The target is an EAL domain-containing protein from Burkholderiaceae.

Target sequence: MINHSVSELLELASSHPQLAGALQASGDGVEAHAHGVGMSSEYLAIYDLASYASAAPAMSGVGEFGDEVGFEAKLRVRDEATGKILSLADLFATLRDDQQIVSLDRLARTLHAINFFGTHRNGLLFLNVHERLLKSVRYDHGRYFSLVLLSFGLNPGRIVIEIPEAASAHKTFLGYLTKSYQSYGFKVAGNLSNAGQIIAAADSRLDFVKIDTSAAIRDSMVKPLVGYANRLKVPLIFKRIRDEAQFRVLRQYDVRYVEGEYLSTLAADSPGPHDLSEWL

Starting minibinder sequence: MTIEELEREVMKETMKIINILFELQDNPDLSKEERELVEKAKKKAIKIFKELDEIFEKLKKLEEER

Structure prediction before any mutation:
Amino acid sequence: MINHSVSELLELASSHPQLAGALQASGDGVEAHAHGVGMSSEYLAIYDLASYASAAPAMSGVGEFGDEVGFEAKLRVRDEATGKILSLADLFATLRDDQQIVSLDRLARTLHAINFFGTHRNGLLFLNVHERLLKSVRYDHGRYFSLVLLSFGLNPGRIVIEIPEAASAHKTFLGYLTKSYQSYGFKVAGNLSNAGQIIAAADSRLDFVKIDTSAAIRDSMVKPLVGYANRLKVPLIFKRIRDEAQFRVLRQYDVRYVEGEYLSTLAADSPGPHDLSEWL
Amino acid sequence: MTIEELEREVMKETMKIINILFELQDNPDLSKEERELVEKAKKKAIKIFKELDEIFEKLKKLEEER
Repeated sequence: MINHSVSELLELASSHPQLAGALQASGDGVEAHAHGVGMSSEYLAIYDLASYASAAPAMSGVGEFGDEVGFEAKLRVRDEATGKILSLADLFATLRDDQQIVSLDRLARTLHAINFFGTHRNGLLFLNVHERLLKSVRYDHGRYFSLVLLSFGLNPGRIVIEIPEAASAHKTFLGYLTKSYQSYGFKVAGNLSNAGQIIAAADSRLDFVKIDTSAAIRDSMVKPLVGYANRLKVPLIFKRIRDEAQFRVLRQYDVRYVEGEYLSTLAADSPGPHDLSEWL
Repeated sequence: MTIEELEREVMKETMKIINILFELQDNPDLSKEERELVEKAKKKAIKIFKELDEIFEKLKKLEEER
């Protein structure tokens, strides 16, 4: 694989009219500027706990909690007039039409890809897609982004498209979206809310399922969800782990894949890369 | 059989080839010569994918005009 630098990827991006002028070098990475906001990438690690029981936590290619399966990109938004950090929901609420939302959502995914691959991160890149983009684009979902990535010499098979809960709740739409993105070379994750949705989504052939940890614990569903995911042979990620108590519950039930800010806090407190504590 | 249905099948199969070539390129046992051949094949497959995308756009326009 040719490993382009950030600067090489930025140069390739300048040849795309929808991207030209919106992306700028910033430190070791790139930022985007559109609609009065500055945008940057943050990444949240996803771990495979199967290797966590190893006595050698510093094994080559193994993170503190086991193998890093990949990273979910998070968009950090700054109001350029005030310098204030905005939530993603607030940003999208101010956009007037679907074309602005589609344009911004596409820009954000390209931003994350350049920062991820240009800095040579390993594993899969998990990228969110806005529900209004999914509803406003016809039936060739993934075509645009796959063409962009291939023009950069990047492999779409290293990207997992995360379908938001609102879209994942519609079985037929989820099935269509999964097939469409997979046809353009992506892997697909569904953000699902309960066991019934996991069972209903079996025919969709998702590459991953993501479930909120607090909801799973509240509903006493951790063990059943692991059981259903195993029978369906779909990897199940427990997201948004907030504290040690939640983490202990998940470990009690042989959970494999985990994501959450609590894990980032533990990584920051261990001997080693203390610079990571600045990001979250 | 619609142009749209044909496009989806052709683009899907072309992407499978591209994904296999990416996977082959990551093989640590490749020689320098083998890496160059795989890179060449990958570039050709990506070019075909881009050209098919353009061709299917034109075919869909012609179908609409009928």

All structures and binding effects described here are computed, not measured.

Problem: What does F22N, in the binder's first helix, do to binding?

Solution: It is predicted to impair binding, so the starting design remains the parent sequence. Binder F22 rests against target L150, L154 and N155, whereas the mutant cannot be placed reliably on the target. A small polar amide is probably a poor replacement for an aromatic ring beside these leucines.

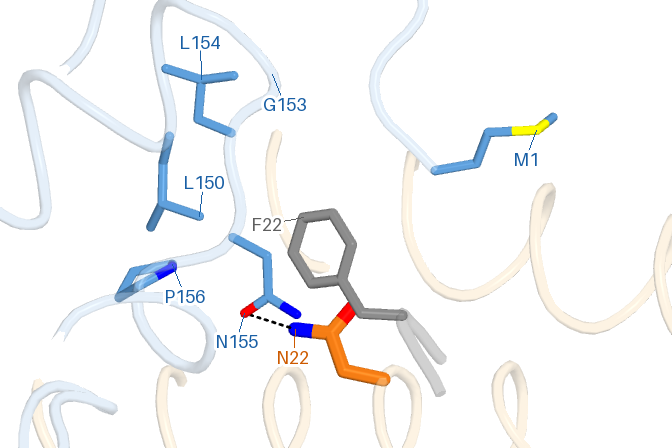
F22N near target L150, L154 and N155, with the old side chain gray, the new one orange and target residues blue. The close-ups each come from a single predicted structure, whose polar contacts are dashed; the text follows the consensus of the predictions, so the two can differ.

Problem: How does E57Q, in the second helix, compare with the parent sequence?

Solution: It is expected to help greatly and is carried forward. Binder E57 only grazes target R143, while the neutral Q57 settles against it. Binder K60 no longer holds its positive charge near that arginine, and binder M15 and F22 gain contacts with target G185 and G153, respectively. These adjustments may outweigh the lost salt bridge from binder E7 to target R143.

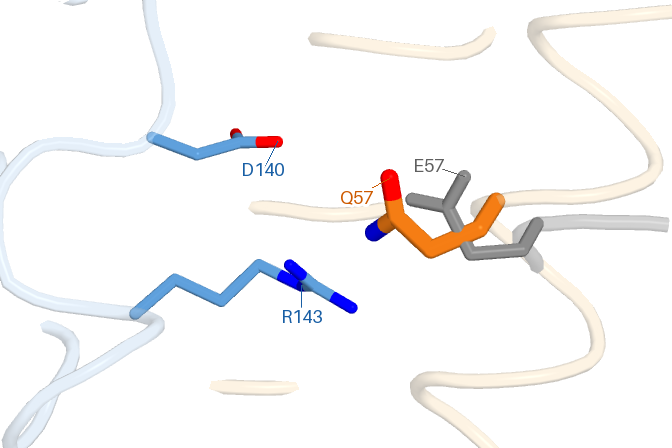
E57Q beside target D140 and R143.

Problem: What follows from combining D26E in the first helix with F49Y in the second?

Solution: The predicted effect is positive, and both substitutions join the parent sequence. Binder Y49 keeps the ring's contacts with target L147 and L150, gives up Y184 and adds a hydrogen bond to S146. Binder position 26 loses a faint contact with target M1, and binder K60 trades a salt bridge with target D140 for a hydrogen bond to Y139. Tyrosine plausibly suits this partly polar patch, but neither substitution is tested alone.

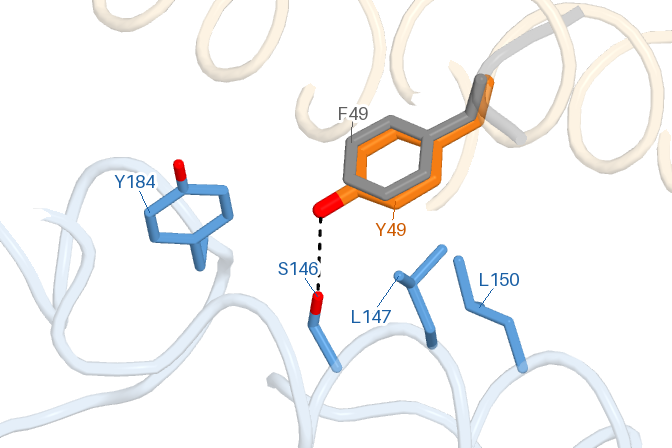
F49Y among target S146, L147, L150 and Y184.

Problem: How does a mutant with R8T, M15A and N19H in the first helix and K50D in the second fare?

Solution: It is predicted to impair binding severely and is dropped. Binder T8 lacks the arginine's hydrogen bonds to target S180 and the Y139 backbone. Binder M15 spans target L150, P156, Y184 and G185, but alanine reaches only Y184. Binder H19 and D50 merely skim the surface. Lost packing and lost hydrogen bonds may both contribute.

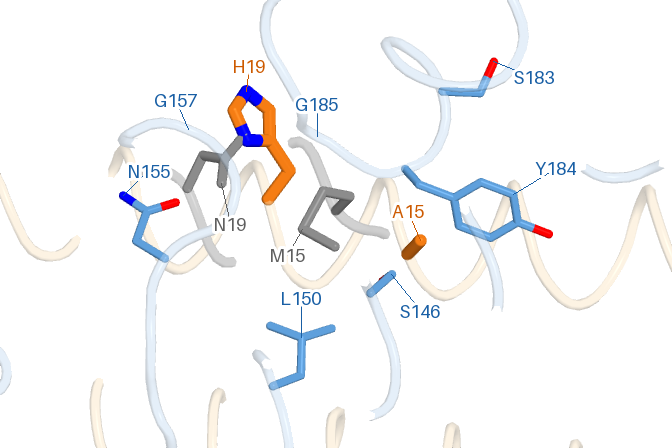
M15A and N19H near target L150, N155, Y184 and G185.

Problem: What is the effect of K50P and E64A, both in the second helix?

Solution: The pair is expected to hurt, so the parent sequence stands. Binder K50 lies against target S151, whereas proline only brushes target L147. Binder position 64 has no lasting contact either way. Proline lacks a backbone amide hydrogen and may disturb the helix here, although its effect is not isolated.

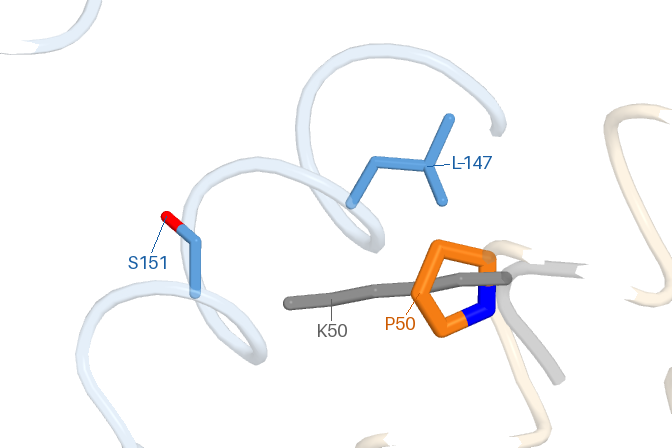
K50P beside target L147 and S151.

Problem: What happens with L6Y and K12P in the first helix?

Solution: Predicted binding is essentially unchanged, and the mutant is not adopted. Binder position 6 stays out of the interface, and P12 touches target S183 as the lysine does. Elsewhere, binder N19 gains a hydrogen bond to target N155 while binder R8 and Y49 lose theirs to target S180 and S146, perhaps an even exchange.

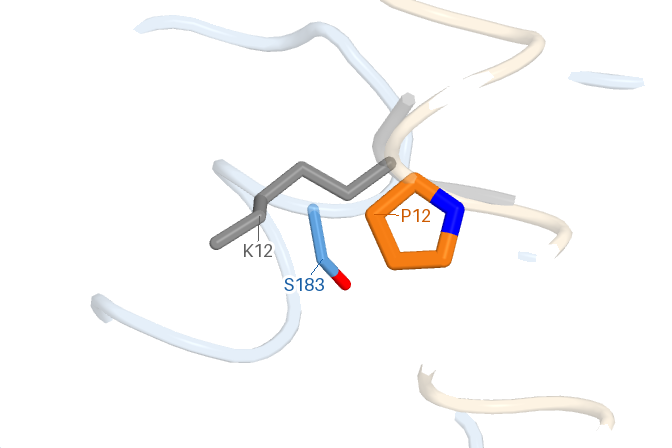
K12P next to target S183.

Problem: How do R8K and M11N, in the first helix, affect binding?

Solution: Their predicted effect is negative, and neither is kept. Binder K8 retains the positive charge and the packing against target S180 and S183, but not the hydrogen bonds to S180 and the Y139 backbone. Binder N11 meets target S183 more closely than methionine does, yet binder I18 and D53 lose their packing with target L150 and L147. Arginine's richer hydrogen bonding may matter, though either substitution could be responsible.

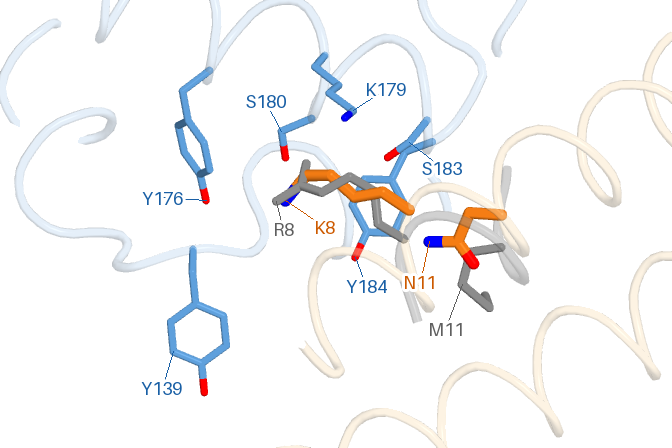
R8K and M11N near target Y139, S180, S183 and Y184.

Problem: What comes of pairing I20T in the first helix with K42R in the second?

Solution: The pair is expected to make little difference, leaving the parent sequence in place. Binder position 20 has no stable target contact in either form. Binder R42 keeps the lysine's charge and light contact with target G153, and also brushes I2. Binder F22 gains packing against target I2, while binder K60 lets go of target Y139.

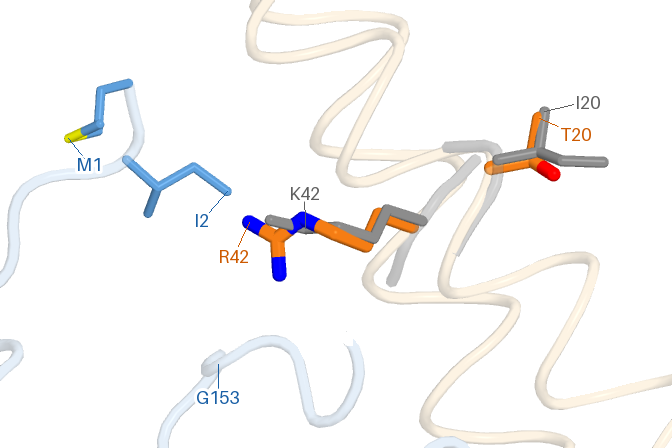
K42R and I20T with target M1, I2 and G153.

Problem: What do K12P, E13P and E23D in the first helix do together with K42R in the second?

Solution: They are predicted to improve binding, and all four enter the parent sequence. Binder P12 still meets target S183, P13 has no lasting contact, and D23 and R42 touch the target only lightly. Binder N19 gains a hydrogen bond to target N155, and binder F22 reaches target I2. Both gains also appear in a neutral mutant, so the contacts do not readily explain the improvement.

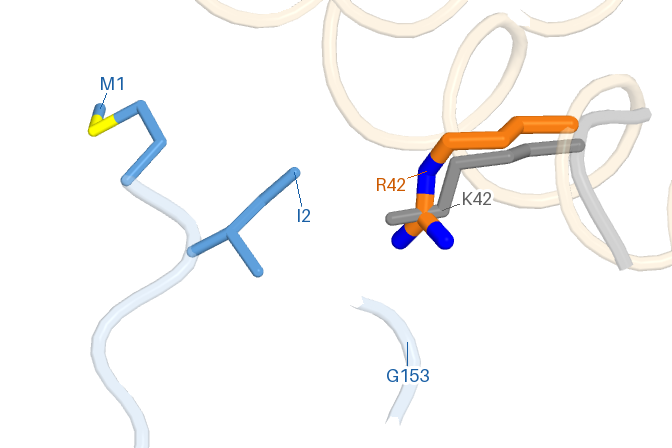
K42R near target M1, I2 and G153.

Problem: How does M15A in the first helix fare alongside K50T, Q57R and K60R in the second?

Solution: The predicted effect is strongly negative, and the mutant is discarded. Binder A15 again holds only target Y184, and T50 remains marginal. Binder R57 loses the glutamine's contact with target R143. Binder R60 forms a hydrogen bond to target Y139 but brings positive charge near R143, so repulsion may compound the lost packing.

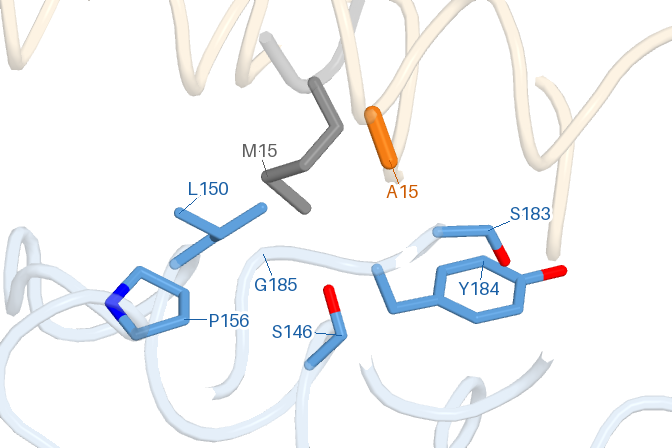
M15A among target L150, P156, Y184 and G185.

Problem: What is the result of M15T with I18W in the first helix?

Solution: This combination is expected to hurt badly and is not retained. Binder T15 touches target S183 and Y184 and forms a hydrogen bond to the S183 backbone, but loses L150, P156 and G185. Binder I18 contacts only target L150, whereas W18 covers all of the methionine's former partners. Touching the same residues with a rigid, bulky ring apparently does not reproduce the fit of flexible methionine.

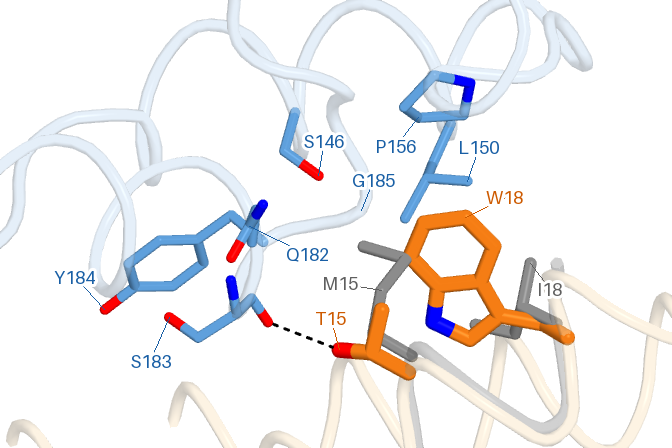
M15T and I18W near target L150, P156, S183 and Y184.

Problem: How does binding respond to F22V in the first helix and Q57E in the second?

Solution: The pair is predicted to impair binding sharply, so the parent sequence stays. Binder F22 ordinarily contacts target I2, G153, L154 and N155, and binder Q57 lies against target R143. The mutant has no dependable modelled arrangement to compare. Valine may be too small to cover this patch, but the favorable E57Q is also undone.

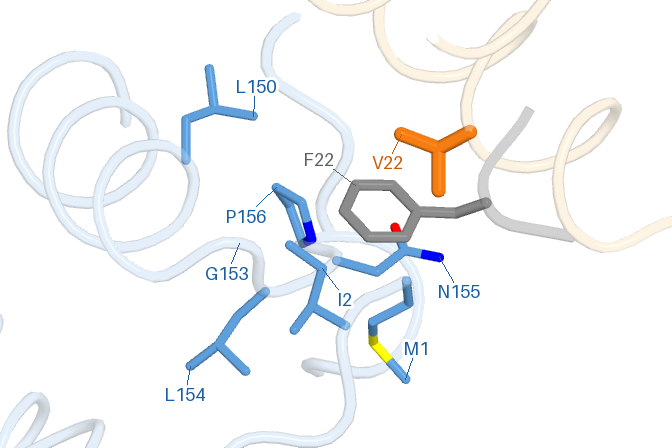
F22V with target I2, G153, L154 and N155.

Problem: What happens with F22H and D23L in the first helix plus R35V and Y49I in the second?

Solution: A large negative effect is predicted, and none is carried forward. In the parent sequence, binder F22 covers the target loop around L154, D23 grazes target N155, R35 meets target M1, and Y49 rests on target L147 and L150. The mutant's placement is too uncertain to assign contacts. A more polar ring at 22 and the loss of the ring at 49 are plausible causes, but cannot be separated from the other changes.

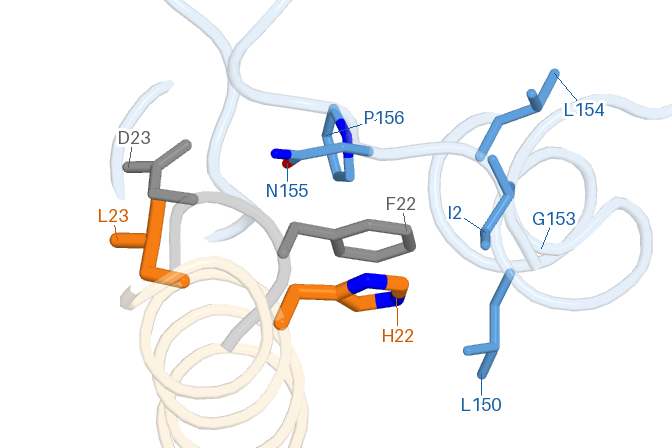
F22H and D23L near target I2, L154 and N155.

Problem: What does M15A, in the first helix, do by itself?

Solution: It is expected to hurt greatly, so methionine stays. Binder A15 keeps target Y184 but loses L150, P156 and G185. Binder N19 also loses its hydrogen bond to target N155, and binder Q57 its packing with target R143. This single substitution suggests that a long nonpolar side chain anchors the interface, consistent with every other mutant at position 15.

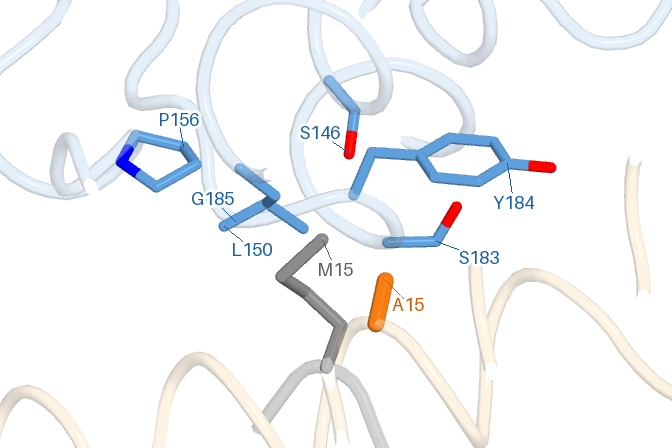
M15A beside target L150, P156, Y184 and G185.

Problem: What follows from the reversions P12K and P13E in the first helix and R42K and Q57E in the second?

Solution: Together they are predicted to impair binding severely, and they are rejected. Contacts at binder positions 12, 13 and 42 change little, and binder E57 even forms a salt bridge with target R143. However, binder K60 again sits near that arginine, binder N19 loses its hydrogen bond to target N155, and binder F22 leaves target I2. The result fits a preference for glutamine at 57, though the other reversions may share the cost.

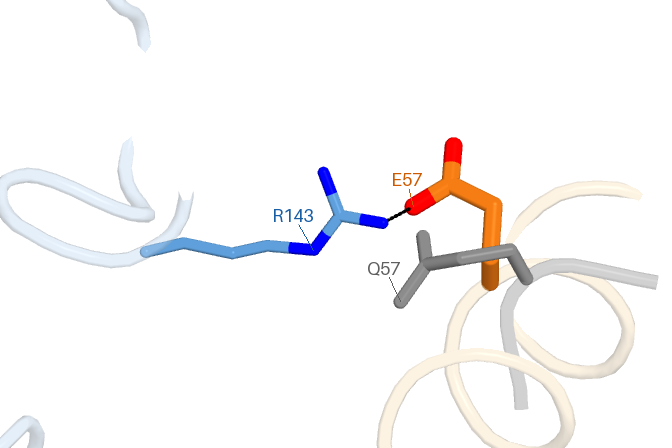
Q57E next to target R143.

The best design carries K12P, E13P, E23D, D26E, K42R, F49Y and E57Q. Its interface is modelled with confidence, and it is predicted to bind far better than the starting design.

Final sequence: MTIEELEREVMPPTMKIINILFDLQENPDLSKEERELVEKARKKAIKIYKELDEIFQKLKKLEEER

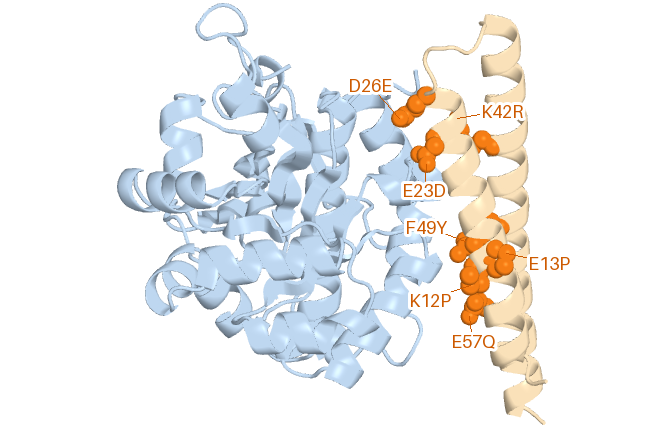
The final complex, with the target pale blue, the binder pale orange and side chains that differ from the start as orange spheres.

The predictions favor a binder that covers the target's nonpolar surface around L147, L150, P156 and Y184. Long, flexible methionine at binder position 15 and phenylalanine at 22, against the target loop from G153 to N155, have the clearest support. Binder I18 and I46 add nonpolar contact with target L150, and aromatic Y49 fits alongside, although its benefit appears only together with D26E. At target R143, the favored arrangement pairs a salt bridge from acidic binder D53 with packing from neutral Q57.

The predictions argue against shortening binder residue 15, putting smaller or more polar residues at 22, or restoring glutamate at 57, even though it can form a salt bridge. More tentatively, the combined mutants warn against replacing binder R8, placing proline at 50, or crowding target R143 with positive charge.